# Designing a minibinder for a Rotaria dioxygenase

How does a small protein grip a surface that mixes exposed backbone, greasy side chains, histidines and charges? That is the problem posed by this site on phytanoyl-CoA dioxygenase from Rotaria.

Target sequence: MDQPISHSSKTDIEIDYTTPTDASNGQIRRDQPETWSNPWLNSCVYGVINGRGIGQSDFLWNIRSNRQVKKVYAHIWNTQQLLVSFDGCCIFRDWRNNPEWKTRSGWYHVDQNPKNKPNRCCIQGFVTLTDQNEKTGGLIVFPHSHLRFHELDEVTKYSKDFIEIPNEHSIITRGKLVHCQAGDLVLWDSRMVHCNSPATAIEERAKDEPVDLLRIVAYVSMSPTSFVCDQSLEEFRKKRKQMVENNCTLTHWSTELVMTGILFN

Starting 84-residue binder: DDDYTERGEELFEFRKGDNTVTVTLFVYTDKETDDEFYVVRIEFRYRDPDTGEFDRLRVFVIFDEREEMERFLDALEDEFRDLQ

Predicted complex (target, then binder):
């Protein structure tokens, strides 16, 4: 699908949250609060949207197709032979409009299984469409936590790569909210403990304050084709094409076909 | 942030035509433990070949390990020096 929007600085790209599976009423507009009641935004209390075809949206394809993002990943892995993730996004609604929209805090985790994947094998990231600071909330990282990654064996119950960490675990320290500006790419090792913070310093809305979502990030990750195992690259590419054709959202793993493993029960 | 001191240093800048790449290292030191972590900022300024407009991408790569950060910087510098 051709992108109608010309490139400009700092995330002028309008979010088109409409996908083939949600064409009936799936559009979310960052400047139109009446669109923020969309049920997709209610599906995760931490703001992460990882289903219902979002991973194949024009919005996410436009961002993951950025040539400079690919250059960075090509440098990280020292190869041009990369596969990009079909991941989702994160959206924080301005809860001054509706208190029920406030993003929950906590949910400390890593996105790499320490038993199955003990070593460096993934660099996670996002491009943000909004500034990130205490007024918006956003990514908290826990410096030095990746040096203690093996300690997470003790809380790893399953083969999945999402490892939730109990709040009392000593690996969870004060953390650091990542400050960045709209249009920035932020990258971290998937062994690093992280979570999202809600907006903690948001103030009463000024009368002339522009209407916008508090946070919009597009997750993007790229990994070398050489990481594809247990099948030929040609076989794997055919399966990836099927994921695109079936409007599937996957995870940050571009060299595996991993559906989100989070169950709502 | 009161928990960390920040020291930033621009390491190098490369230009080819209308495009530039500027690399800055930030070192964060925990005020209580003296432990360090690192953020490499790569700023691309470029003319988009599809639209003809100038654009900018800032990239922040977070490292816990000095040696990993240093290998990344060395490889990055070598790549862009070779493009001159």
């Amino acid at each position: 699908m051709d992108q109608p929007i010309s490139h400009s600085s700092k995330t002028d790209i309008e979010i088109d949250y409409t996908t083939p599976t949600d064409a009936s009423n799936g559009q979310i507009r960052r400047d139109q609060p009446e669109t923020w009641s969309n049920p997709w935004l209610n599906s995760c209390v931490y703001g992460v949207i990882n289903g219902r075809g979002i991973g194949q949206s024009d919005f996410l394809w436009n961002i993951r197709s950025n040539r400079q993002v690919k250059k960075v990943y090509a440098h990280i892995w020292n190869t041009q032979q990369l596969l990009v993730s079909f991941d989702g996004c994160c959206i924080f609604r301005d809860w001054r409009n509706n208190p029920e929209w406030k993003t929950r805090s906590g949910w400390y985790h890593v996105d790499q299984n320490p038993k199955n994947k003990p070593n460096r094998c993934c660099i996670q990231g996002f491009v943000t469409l909004t500034d990130q600071n205490e007024k918006t909330g956003g990514l908290i990282v826990f410096p030095h936590s990746h040096l203690r990654f093996h300690e997470l064996d003790e809380v790893t119950k399953y083969s999945k790569d999402f490892i939730e960490i109990p709040n009392e675990h000593s690996i969870i320290t004060r953390g650091k909210l990542v400050h960045c500006q709209a249009g920035d790419l932020v990258l971290w090792d998937s062994r690093m403990v992280h979570c999202n913070s809600p907006a903690t310093a948001i103030e009463e809305r000024a009368k002339d304050e522009p209407v916008d979502l508090l946070r919009i990030v597009a997750y993007v990750s790229m990994s070398p084709t050489s990481f594809v195992c247990d099948q030929s690259l040609e076989e794997f590419r055919k399966k990836r094409k099927q994921m695109v054709e079936n409007n599937c959202t996957l995870t940050h793993w571009s060299t595996e076909l991993v559906m989100t493993g989070i169950l709502f029960n | 942030d009161d928990d960390y001191t920040e020291r930033g240093e621009e390491l190098f800048e490369f230009r080819k035509g209308d495009n530039t790449v500027t690399v800055t290292l930030f070192v964060y030191t925990d005020k209580e433990t003296d432990d360090e972590f690192y953020v490499v900022r790569i700023e691309f300024r470029y003319r988009d070949p599809d639209t003809g407009e100038f654009d900018r991408l800032r990239v922040f790569v977070i490292f816990d390990e000095r040696e990993e950060m240093e290998r990344f910087l060395d490889a990055l510098e070598d790549e862009f020096r070779d493009l001159q």

All structures and outcomes here are computational predictions about the interface, not measurements. Each round edits the current lead and is compared with it.

## Round 1: R56K and F80Y

Problem: Binder strand residue R56 grazes target Q181, while helix residue F80 has no lasting target contact. What do R56K and F80Y do to affinity?

Solution: They raise predicted affinity, and both enter the current lead. K56 brushes target K10, and Y80 brushes target K71 and H75. Such faint contacts explain little, and neither edit can be credited alone.

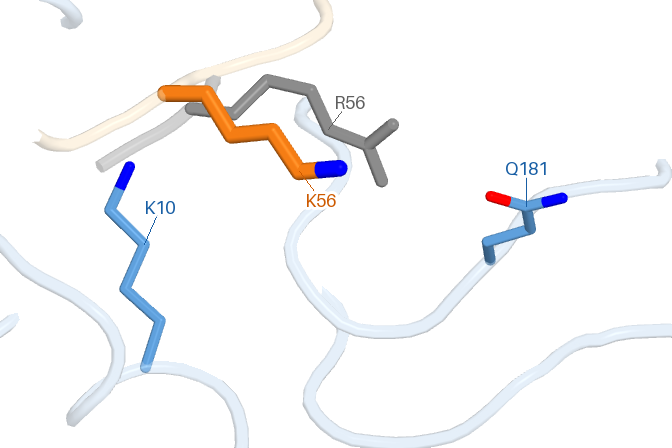
R56K near target K10 and Q181, with the old side chain gray, the new one orange and target residues blue. Each close-up shows one of several predicted models, with close polar atoms joined by dashes; only those that persist from model to model count as bonds in the text.

## Round 2: Y46I and E65P

Problem: Binder strand residue Y46 rests against target Q68, and loop residue E65 against target L147. Do Y46I and E65P disrupt association?

Solution: No, predicted association is essentially unaffected, so the lead stands. I46 only skims Q68, while P65 meets target H146 and L147. A loss and a gain may cancel.

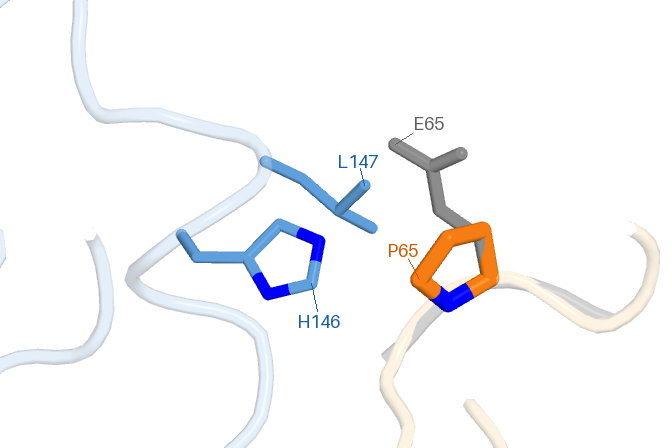
E65P beside target H146 and L147.

## Round 3: D35K and D64N

Problem: Binder strand residue D35 touches target H144, and loop residue D64 hydrogen-bonds to the backbone of target H144, S145 and H146. True or false: D35K with D64N would boost affinity.

Solution: False; predicted affinity stays level, and neither is kept. K35 still touches H144. N64 bonds to the H144 backbone and to H146, suggesting that a neutral amide can stand in for the acid.

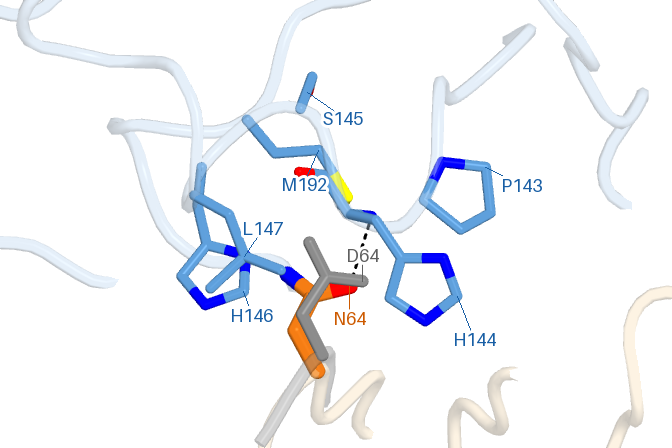
D64N beside target H144, S145 and H146.

## Round 4: F44E

Problem: Binder strand residue F44 lies against target helix residues K71 and V72. May I ask whether F44E loosens the hold?

Solution: No, the modelled hold is about the same, and the lead stands. E44 forms a salt bridge with K71, which may repay the lost hydrophobic contact.

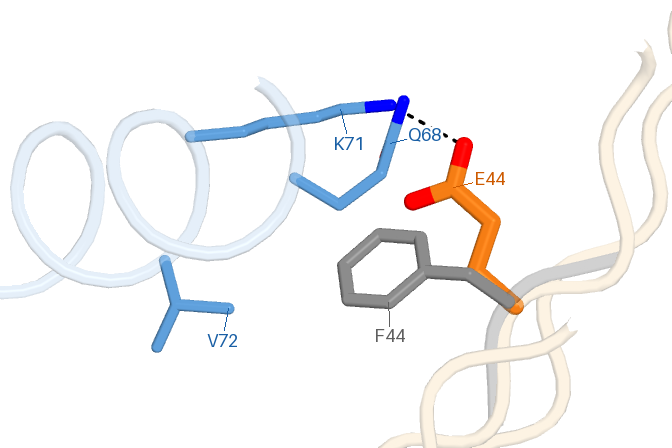
F44E near target Q68, K71 and V72.

## Round 5: L57S and D64E

Problem: Binder strand residue L57 packs against target Q68, and D64 bonds to the target backbone at H144 through H146. What do L57S and D64E do to affinity?

Solution: They lower predicted affinity and are dropped. S57 contacts target I5 instead, and binder F44 and Y46 lose target V72 and Q68. The longer E64 keeps bonds to H144 and H146 but loses S145. Weaker packing on the target helix is a plausible cause, though either edit could contribute.

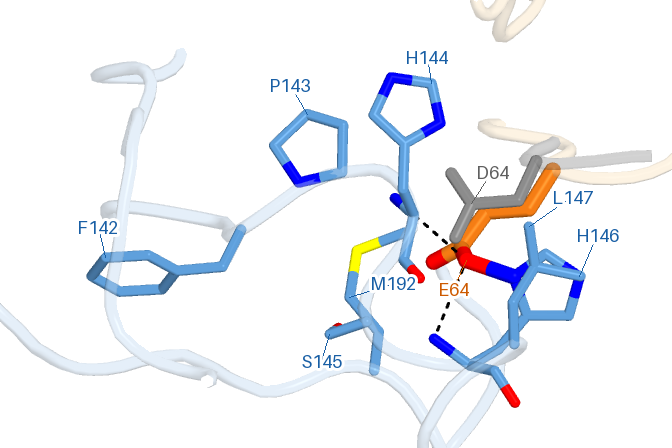
D64E beside target H144, S145, H146 and M192.

## Round 6: D35Y

Problem: Binder D35 sits against target H144. Does D35Y disrupt association?

Solution: No, computed association is unaffected, and the lead stands. Y35 touches the same histidine, so this contact seems indifferent to charge and size.

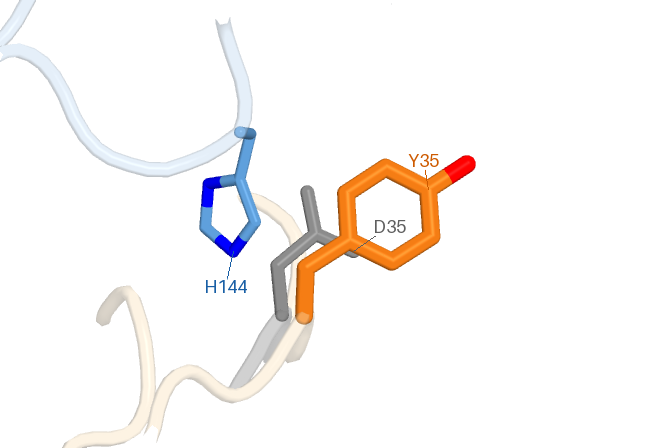
D35Y beside target H144.

## Round 7: D3E and R58L

Problem: Binder loop residue D3 forms a salt bridge with target R174, as strand residue R58 does with target D184. True or false: D3E with R58L would boost affinity.

Solution: False; predicted affinity falls sharply, and both are discarded. E3 preserves its bridge. L58 keeps the backbone pairing with target L185 but cannot offset the charge of D184, making it the likelier cause.

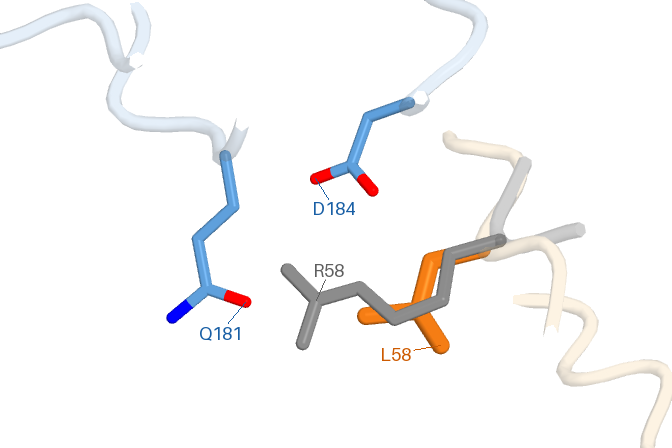
R58L near target Q181 and D184.

## Round 8: E36I and L57A

Problem: Binder strand residue E36 grazes target H144, and L57 leans on target Q68. Might E36I and L57A reduce the hold?

Solution: Yes, the predicted hold is reduced, and neither is kept. I36 still grazes H144, while A57 only brushes target I5. Binder F44 and Y46 lose their helix contacts as in round 5, suggesting that leucine's bulk supports this patch.

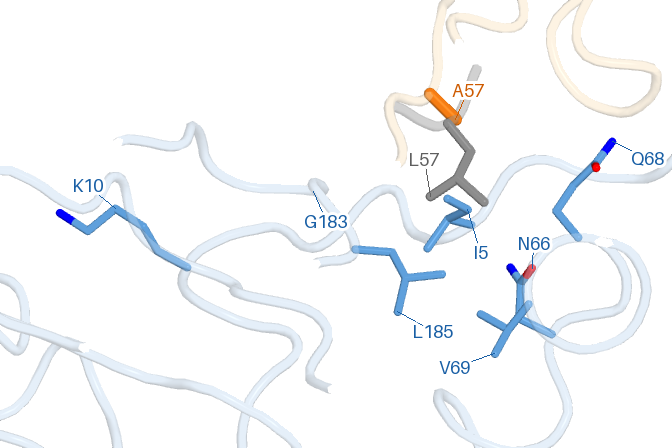
L57A near target I5, Q68, V69 and L185.

## Round 9: D50A and E53D

Problem: Binder loop residue D50 forms a salt bridge with target R67, while strand residue E53 has no regular partner. What do D50A and E53D do to affinity?

Solution: Nothing meaningful; predicted affinity holds steady, and the lead stands. A50 loses the bridge, and D53 touches target I13. The bridge may be worth little, as is common where water competes.

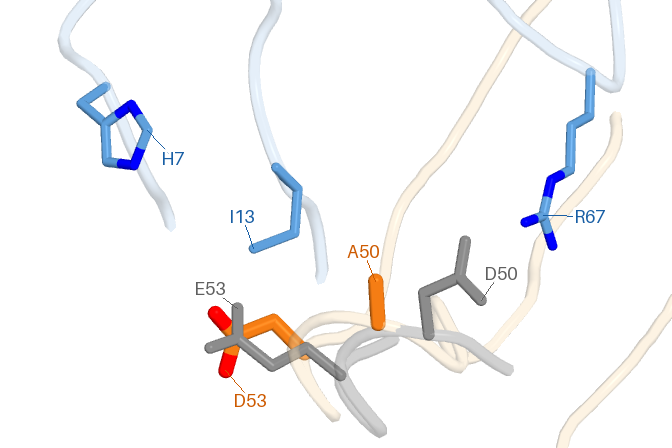
D50A and E53D near target H7, I13 and R67.

## Round 10: E36L and V61W

Problem: Binder E36 skims target H144, and strand residue V61 packs against target L187. Do E36L and V61W disrupt association?

Solution: Yes, predicted association is severely disrupted, and both are dropped. L36 makes a backbone hydrogen bond to H144. W61 reaches target I76, I123 and L187, while binder E68 loses its salt bridge with target R191. The large indole may crowd the interface despite touching more of it.

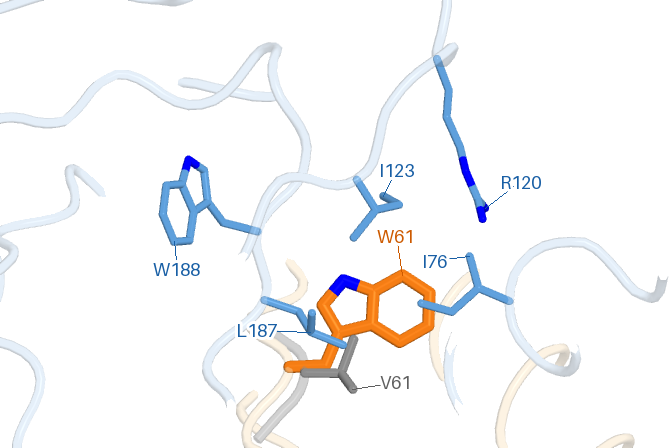
V61W among target I76, I123 and L187.

## Round 11: F37H and E68R

Problem: Binder strand residue F37 lies against target P143 and K176. Helix residue E68 pairs with target R191, close to the like-charged target D189. True or false: F37H with E68R would boost affinity.

Solution: False; computed affinity goes down, and neither is kept. H37 retains P143 and hydrogen-bonds to K176. R68 puts positive charge near R191, so repulsion replacing attraction is the likelier explanation.

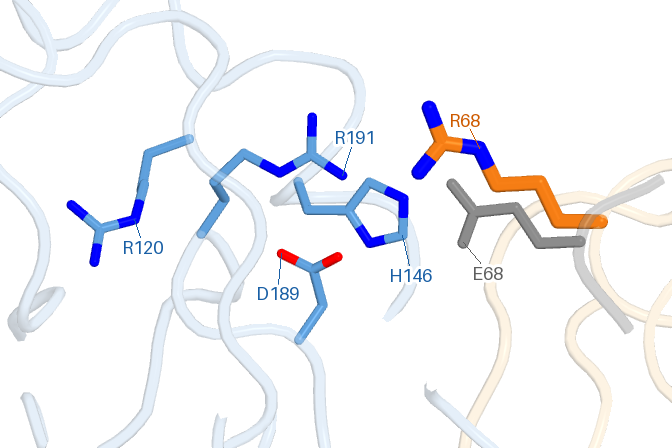
E68R near target R120, D189 and R191.

## Round 12: D55F and V59M

Problem: On the same binder strand, D55 brushes target S8 and V59 nestles against target V72 and L185. May I ask whether D55F and V59M weaken the hold?

Solution: Yes, the modelled hold is greatly reduced, and both are discarded. F55 finds no lasting partner, while M59 adds contacts with target Q68 and V69. Methionine may be too long for this space, although D55F could share the blame.

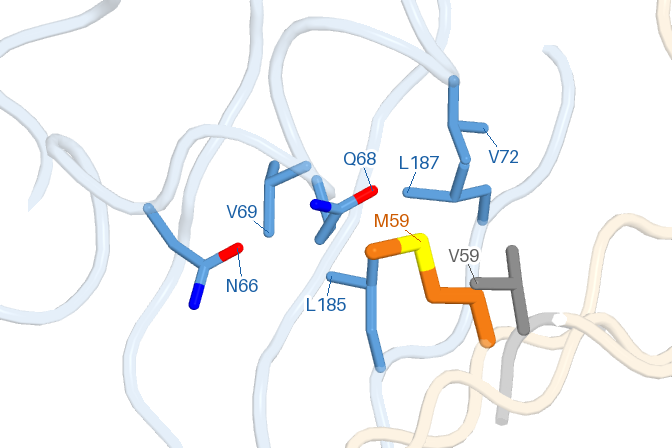
V59M among target Q68, V69, V72 and L185.

## Round 13: F60Y

Problem: Binder F60 touches target D184 and pairs its backbone with target L185 and L187. What does F60Y do to affinity?

Solution: Nothing meaningful is predicted, and the lead stands. Y60 keeps the same contacts, and its hydroxyl apparently adds little.

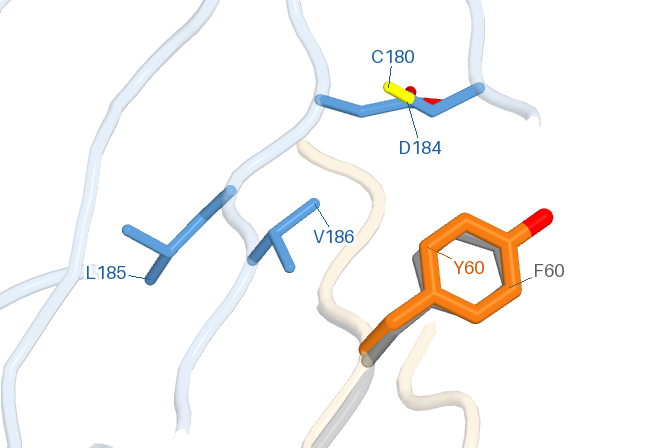
F60Y beside target D184, L185 and V186.

## Round 14: V59A

Problem: Binder V59 sits against target V72 and L185. Does V59A disrupt association?

Solution: No, predicted association is promoted, and V59A joins the current lead. A59 keeps both partners, binder L57 gains target V69, and binder Y4 and Y28 gain target K176. A smaller side chain may let the strand settle closer, consistent with round 12.

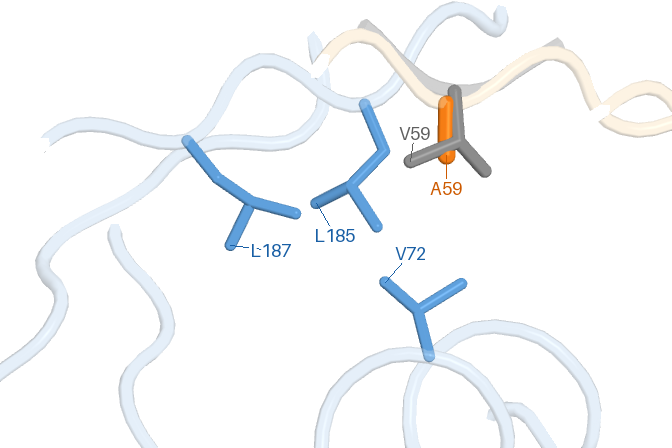
V59A near target V72, L185 and L187.

## Round 15: D3Y and E79Y

Problem: Binder D3 forms a salt bridge with target R174, and helix residue E79 hydrogen-bonds to target H75. True or false: D3Y with E79Y would boost affinity.

Solution: True, predicted affinity goes up, and both enter the current lead. The polar links go, but Y3 lies against R174 and Y79 against H75. Binder Y4 and D30 also gain contacts with R174. Aromatic rings often suit the flat groups of arginine and histidine, which may explain the pair's gain.

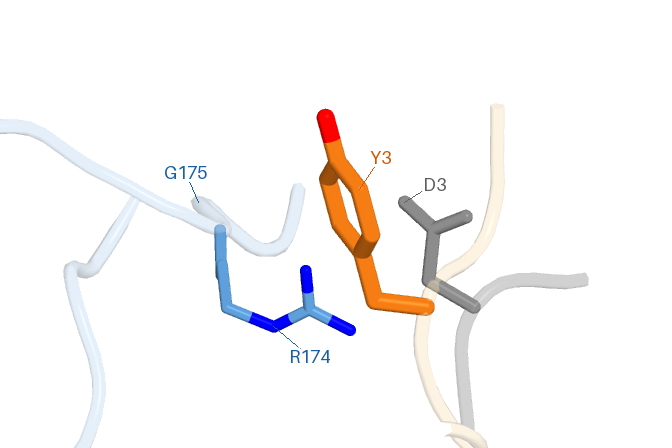
D3Y beside target R174 and G175.

## Round 16: D2L and D35Y

Problem: Binder loop residue D2 forms a salt bridge with target K176, and D35 touches target H144. Might D2L and D35Y reduce the hold?

Solution: No, the predicted hold is unaffected, and the lead stands. L2 loses contact and Y35 only grazes H144, but binder D1 takes over the bridge, perhaps compensating.

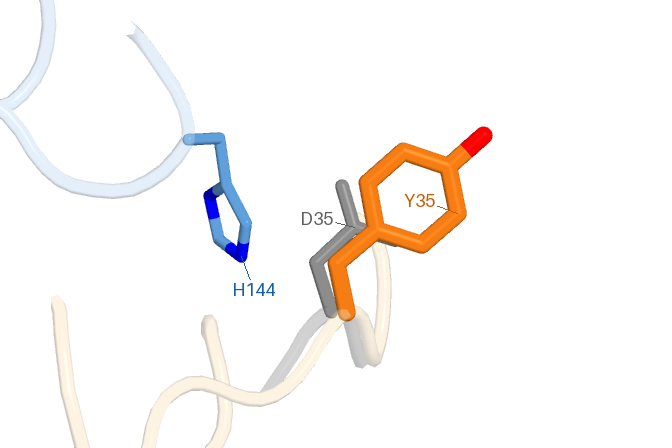
D35Y near target H144.

## Round 17: E65L

Problem: Binder E65 hydrogen-bonds to target H146 and touches target L147. What does E65L do to affinity?

Solution: Predicted affinity holds steady, and the edit is not kept. L65 rests against both residues, so nonpolar contact seems to replace the hydrogen bond evenly.

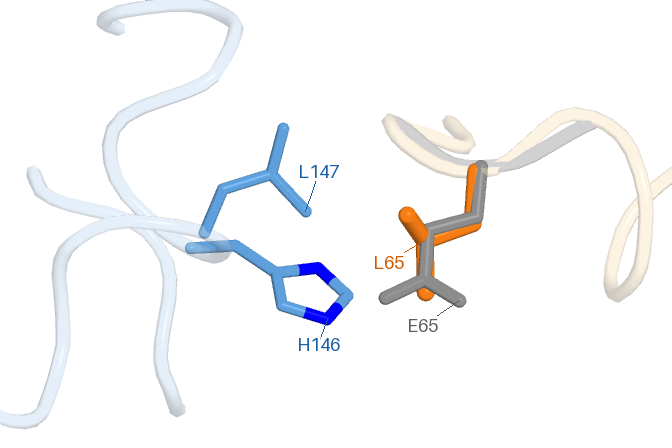
E65L beside target H146 and L147.

## What this target wants

The best design is the lead from round 15, carrying D3Y, R56K, V59A, E79Y and F80Y. Its interface is confidently modelled, and it is predicted to bind far better than the start.

Final sequence: DDYYTERGEELFEFRKGDNTVTVTLFVYTDKETDDEFYVVRIEFRYRDPDTGEFDKLRAFVIFDEREEMERFLDALEDYYRDLQ

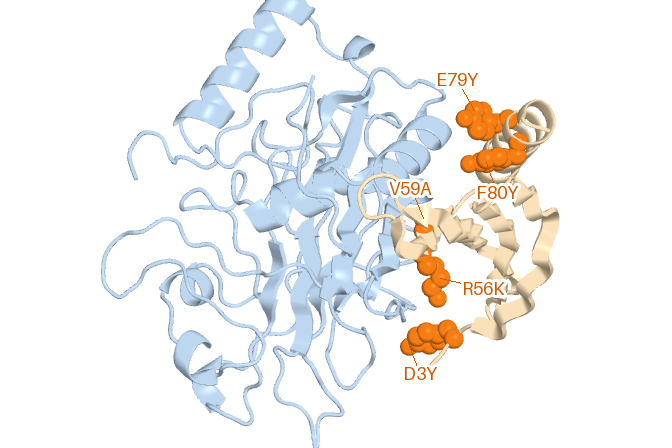
The final complex, with the target pale blue, the binder pale orange and side chains that differ from the start as orange spheres.

The predictions favor a binder strand whose residues 58, 60 and 62 pair backbone to backbone with target L185 and L187. Along it, they favor leucine at 57 against the target helix, arginine at 58 opposite target D184, alanine at 59 and a compact valine at 61. Around it, they favor a short hydrogen-bonding side chain at binder 64 for the target H144 to H146 backbone, an acid at 68 near target R191, and tyrosines at 3, 79 and 80 facing target R174 and H75. Apart from alanine at 59, these preferences are inferred from paired edits.

Binder positions 35, 44 and 65 tolerate quite different side chains. The predictions discourage shrinking 57, removing the charge at 58, adding bulk at 59 or 61, and placing positive charge at 68. Along the paired strand, fit appears to matter more than extra contacts.